# Tuning a nanobody against a DUF4279 domain-containing protein

The starting design is a nanobody that lays its CDR3 loop across the strands of its target, a DUF4279 domain-containing protein.

Nanobody: EVQLVESGGGVVQPGGSLRLSCAASGFTLSDFDMYWYRQAAGIERELIAAILPNGDTKYVDSVKGRFTISRDNSENTMYLQMNSLRAEDTGLYYCARFNPRAKILKGLDGAIWGQGTLVTVSS

Target: MNKTKVKVEFVIVGDEFNPGLVTEKLQINPNEYWVKGDDIKGRNIKRKDSCWIIGTEYEESSDINNQIIKVLNKIQDKKSNLCELGEYFNLEYILLIIINIEENEKPAIYFENEVIQFMNDIKGKIDIDLYIF

Folding the sequences together gives this model.
């Protein structure tokens, strides 16, 4: 049984954009969103940027691409829209990959050309956080 | 201001037990992945255990079966119960909260560490 878990999120962040416009333009409901100035739950501070996020839950995985493809499939035909939104609102795009390695069961970590090309075309970043148990 | 404060460290004989506490202030502990790390002299900090918001726990092999991580949400405190202690468990024990999104979102604290509590296992 593979106890190593992977979670992948596609994060759109910007200063004062309206996440509802992203939802409308992409025709994708986000898992999470907020606007600059919203309260942060459990803290007496406010959001300093606006955000729109889709992603997976933590899933057992032997290959990070299993989770990346679930996210990419949702946005792969939205490249033009993402480019337009990013230019108009000065948005950043980040593919955030969180890996909890357990019992020395290392997943395959590599990027298919399709992923590399997509992220490059929207001027996005890929960010990996590893936790080794 | 966010803060983590460890306590409960001390000197114990091999085979003994200790319970460490990590009191959190400035945030709700159960909303975050929370971690215990330890650091022996001359070695980098090593991850030893985690507790997730849903209550799931994770352990490295060297402590499985001997250490138990838990939390008390009403006290906003995380615990590490350490049993069957060995000389190699000697070190400075830290609790930590990481936020993977802090690198991409403004106004979030990234890594929050406590000051540590010393555990010495000696005969």

None of these binders has been made or assayed, so all structures and binding effects are predictions. Residues are numbered sequentially along each chain, not by an antibody scheme.

In CDR3, Pro100, Ile104 and Leu105 cover hydrophobic strand residues. Arg101 forms salt bridges with target Glu9 and Glu32, and Lys103 with target Asp127 and Asp129. The binder's CDR2 and nearby framework gather around target Phe133, while CDR1 lies beside the target loop carrying Gly42 and Arg43. Each step alters the baseline, meaning the best design so far.

## CDR3 on the target's strands

How does binding shift, if at all, with L105E?

It is predicted to shift downward, so the baseline stays. Binder Leu105 rests against target Val13, Trp34 and Cys51, whereas the glutamate variant cannot be placed reliably. The likely cost is putting a charge, which prefers water, on a nonpolar patch.

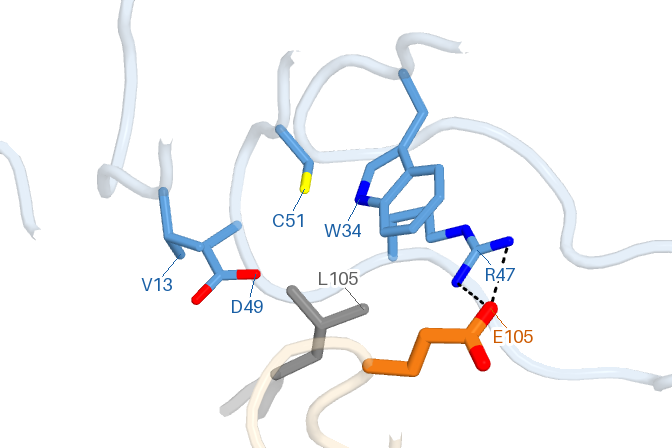
L105E, with the old side chain in gray, the new one in orange, and target residues including Val13, Trp34 and Cys51 in blue. Throughout, dashed lines are the polar contacts of just the one model drawn; a bond that most other predictions lack is treated as absent in the text.

Should I expect P100H/I104L to leave binding intact, or change it?

Expect a change for the worse, and neither substitution is kept. Binder Pro100 sits on target Leu96 and Ile98, and binder Ile104 on target Val11 and Ile94. The variant has no dependable pose. A larger polar ring or a differently branched chain might disturb the fit, but their effects cannot be separated.

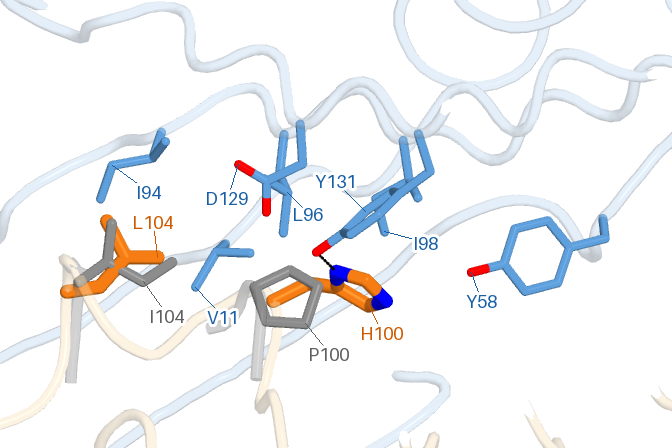
P100H/I104L beside target Val11, Ile94, Leu96 and Ile98.

Does P100D/L105I tend to improve binding or spoil it?

It tends to spoil predicted binding, and the pair is dropped. Aspartate brings a charge to where proline meets target Leu96 and Ile98, while isoleucine reshapes the side chain facing target Val13 and Trp34. Either could be responsible, and the modelled complex is too uncertain to show new contacts.

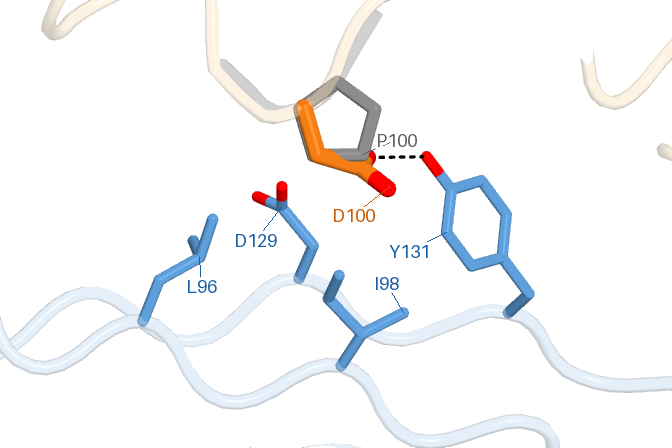
P100D near target Leu96, Ile98, Asp129 and Tyr131.

## The interface rim and the CDR3 tip

Is it correct to say that G26Y/F27H outperforms the baseline?

No, predicted binding is about on par, and the baseline stands. Binder Gly26 and Phe27 only graze target Gly42 and Arg43. The new Tyr26 leans on that arginine and His27 skims the glycine, but the added contact brings no evident benefit.

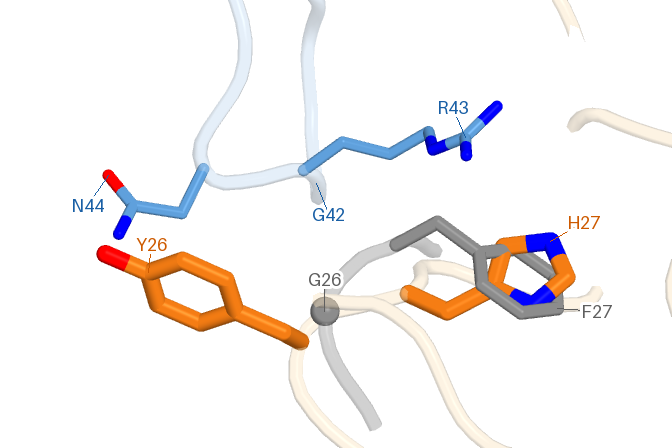
G26Y/F27H near target Gly42, Arg43 and Asn44, with the old binder overlaid on the new pose.

Should I welcome Y59W/L105H or worry about it?

Worry, because binding is predicted to worsen greatly, and the pair is discarded. Binder Tyr59 only brushes target Phe133, while Leu105 covers the patch around target Trp34. No trustworthy pose emerges for the variant. A polar histidine on that patch is a plausible cause, though the bulky tryptophan may contribute.

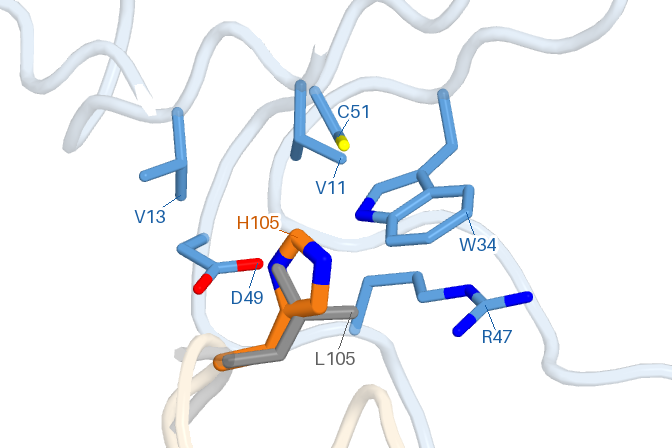
L105H among target Val11, Val13, Trp34 and Cys51.

Which way, if any, does F27Y move binding?

The prediction hardly moves, so phenylalanine stays. Either ring makes only glancing contact with target Gly42 and Arg43, which suggests that the added hydroxyl has little to engage.

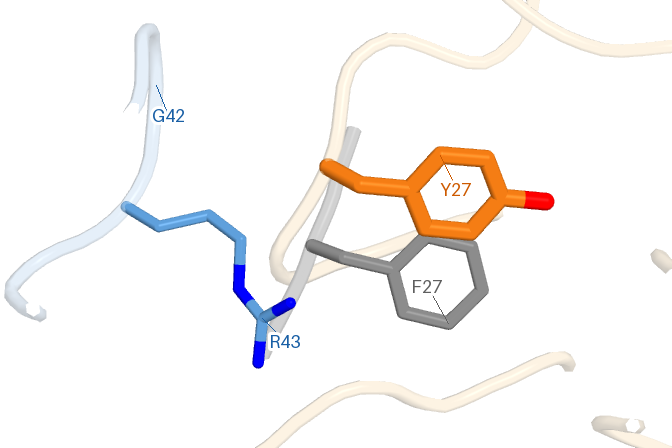
F27Y beside target Gly42 and Arg43.

Will G107S leave binding as it is, or alter it?

It alters predicted binding for the worse and is not kept. Binder Gly107 lies at the fringe of target Ile45 and Lys48, and the serine variant's placement is uncertain. Such light contacts do not explain the loss. Perhaps the loop needs a backbone shape that glycine adopts most easily.

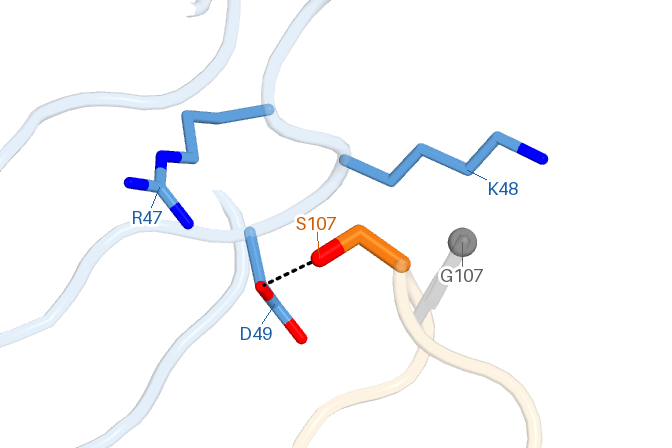
G107S near target Arg47, Lys48 and Asp49.

## The target's Arg43 loop and neighboring strands

Is N99D/K103R likely to help binding or hurt it?

It is predicted to help, and this variant becomes the baseline. Binder Asn99 has no steady partner, but Asp99 forms a salt bridge with target Arg43. Binder Arg103 keeps the lysine's bridge to target Asp127 and loses the one to Asp129.

Elsewhere, binder Thr28 gains a backbone hydrogen bond with target Gly42, and binder Phe32 settles against target Arg43. Binder Asp109 gives up its bridge to that arginine, and binder Arg101 leaves target Ile53. A better hold on the target loop may explain the gain, though neither substitution is tested alone.

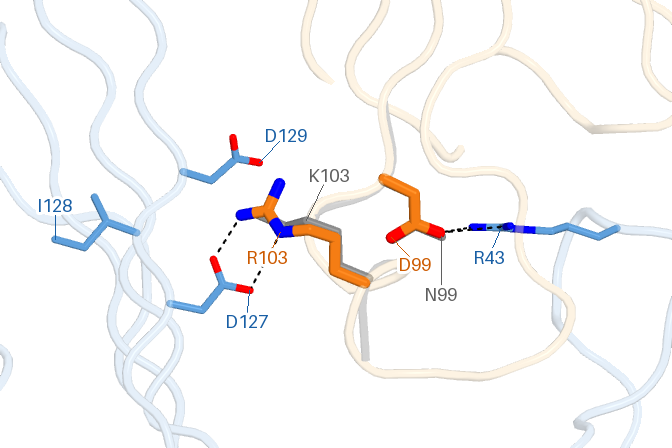
N99D/K103R with target Arg43, Asp127, Ile128 and Asp129.

Is it fair to say that D31L/F98K beats the baseline?

Yes, it does in the prediction, and both substitutions carry forward. Binder Asp31 scarcely reaches target Lys41 and Gly42, whereas Leu31 lies against the lysine, whose long hydrocarbon stem can suit a nonpolar neighbor. Binder Lys98 contacts target Tyr131 as Phe98 does.

The gain comes even though binder Tyr35 loses touch with target Phe133 and binder Asp61 approaches the like-charged target Glu103. The credit belongs to the pair.

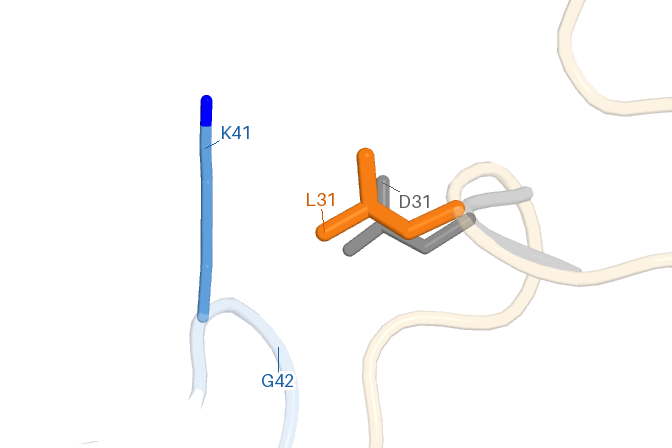
D31L next to target Lys41 and Gly42.

Is L105Y cause for hope or for concern?

For concern, as predicted binding falls steeply, and leucine stays. In this baseline, binder Leu105 nestles against target Val13 and Trp34, while the tyrosine variant finds no reliable placement. Together with the glutamate result, this suggests a site suited to a nonpolar side chain of moderate size.

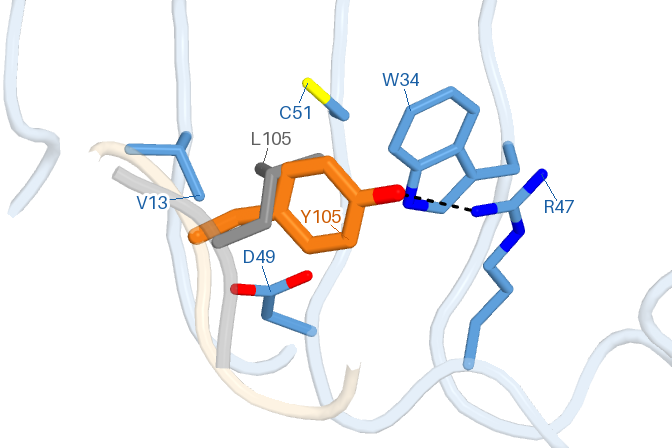
L105Y facing target Val13, Trp34 and Cys51.

How does binding shift, if at all, with F32D?

It is predicted to shift upward, giving a new baseline. Binder Phe32 rests against target Arg43, and Asp32 replaces that contact with a salt bridge. The arginine's guanidinium group can engage several carboxylates, so Asp32 can join binder Asp99 there. This substitution comes alone, and charge pairing is the likely reason for the gain.

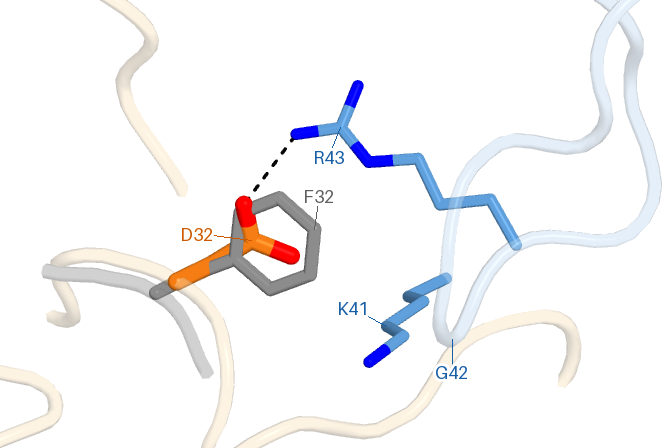
F32D beside target Lys41, Gly42 and Arg43.

## CDR3 and CDR1 around target Arg43

Should I expect R97Y to preserve binding, or change it?

Expect a large change for the worse, so the baseline holds. Binder Arg97 sits close to target Arg43, an apparent repulsion that Tyr97 replaces with packing and a hydrogen bond. However, binder Asp99 loses its bridge to that arginine. Binder Ile104 also slides from target Val11 to Val13 and Leu96, and binder Leu105 loses target Val13. The local improvement seems to cost more valuable contacts elsewhere.

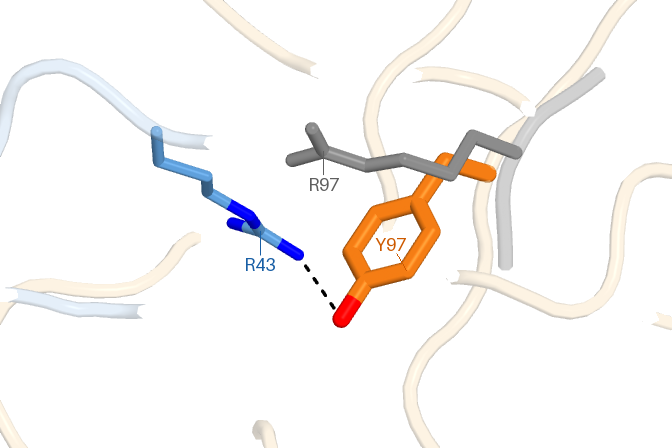
R97Y beside target Arg43.

Does D32Y/G107L tend to strengthen binding or weaken it?

It weakens predicted binding sharply and is set aside. Binder Leu107 reaches target Ile40 and Lys48, making more contact than glycine does, and binder Arg101 regains target Ile53. Yet Tyr32 merely lies against target Arg43, which loses its bridges to both binder Asp32 and Asp99. The lost charge pairing, the lost glycine or both may be responsible.

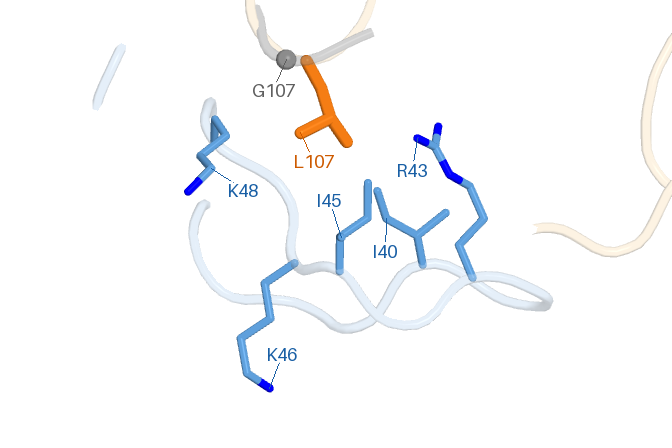
G107L near target Ile40, Ile45 and Lys48.

Would it be accurate to say that D32Y/P100H outperforms the baseline?

No, it is predicted to underperform, and it is not kept. Binder Tyr32 trades the salt bridge with target Arg43 for packing and a hydrogen bond. Binder Pro100 touches target Ile98 and Asp129 in this baseline, while His100 touches target Ile98 and Tyr131 and hydrogen-bonds to Asp129. Binder Arg101 again reaches target Ile53. These additions may not repay the loss of aspartate's charge or proline's rigidity.

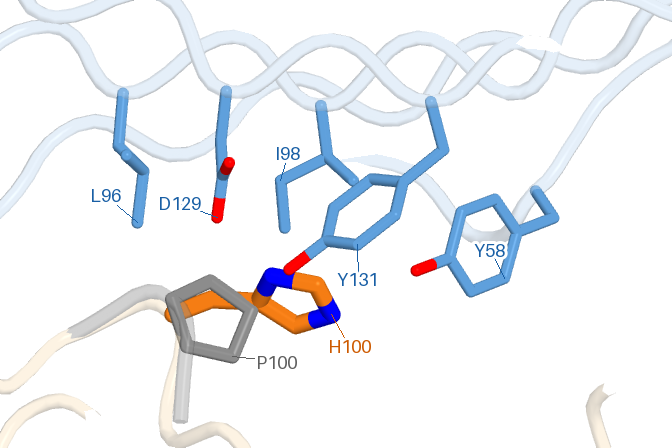
P100H among target Leu96, Ile98, Asp129 and Tyr131.

Should R97W encourage me or worry me?

It should worry you, since computed binding is far worse, and arginine stays. Binder Trp97 lies against target Arg43, removing the like-charge pairing, and binder Arg101 picks up target Ile53. As with tyrosine, though, binder Asp99 loses its bridge to target Arg43 and binder Leu105 loses target Val13. The repetition suggests that an aromatic ring here unsettles CDR3.

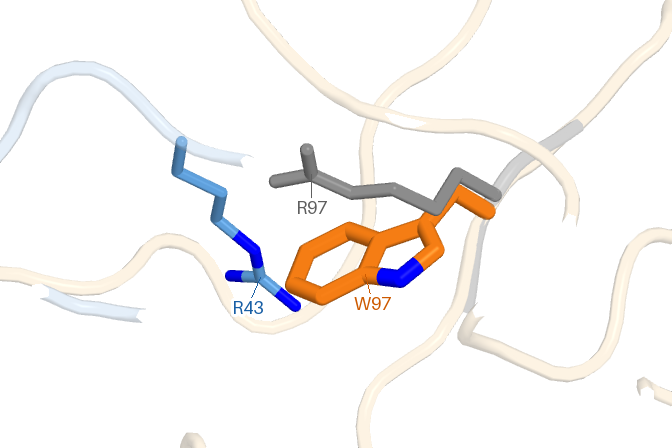
R97W beside target Arg43.

## The whole interface

The best design carries D31L/F32D/F98K/N99D/K103R and is predicted to bind far better than the start, with a confidently modelled interface.

Its sequence: EVQLVESGGGVVQPGGSLRLSCAASGFTLSLDDMYWYRQAAGIERELIAAILPNGDTKYVDSVKGRFTISRDNSENTMYLQMNSLRAEDTGLYYCARKDPRARILKGLDGAIWGQGTLVTVSS

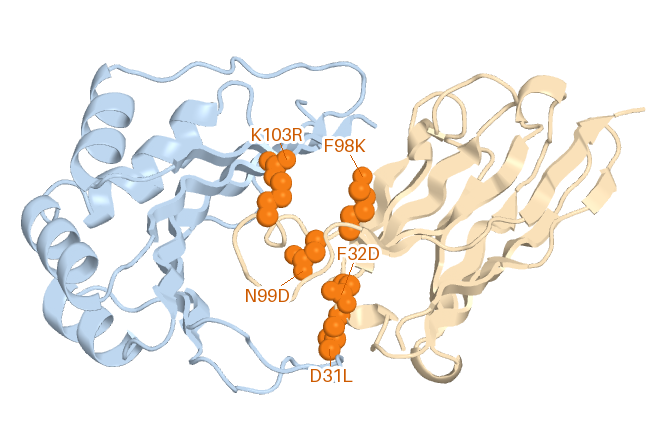
The final complex, with the target in pale blue, the binder in pale orange and the side chains that differ from the start as orange spheres.

The predictions favor a binder that meets target Arg43 with aspartates at positions 32 and 99, with the clearest evidence for Asp32. Along the same target loop, binder Leu31 rests on Lys41 and binder Thr28 bonds to the backbone of Gly42.

On the strands, they favor keeping the binder's nonpolar Pro100, Ile104 and especially Leu105. These are flanked by positive charges, with Arg101 facing target Glu9 and Glu32 and Arg103 facing target Asp127. Binder Leu47, Ala50, Lys58 and Val60 surround target Phe133, although no step varies them.

The predictions argue against charged or aromatic side chains at binder position 105, aromatic rings in place of Arg97, and probably any loss of Gly107. The changes tried at binder positions 26 and 27 offer little, and added contacts are disfavored when they come at the cost of salt bridges to target Arg43.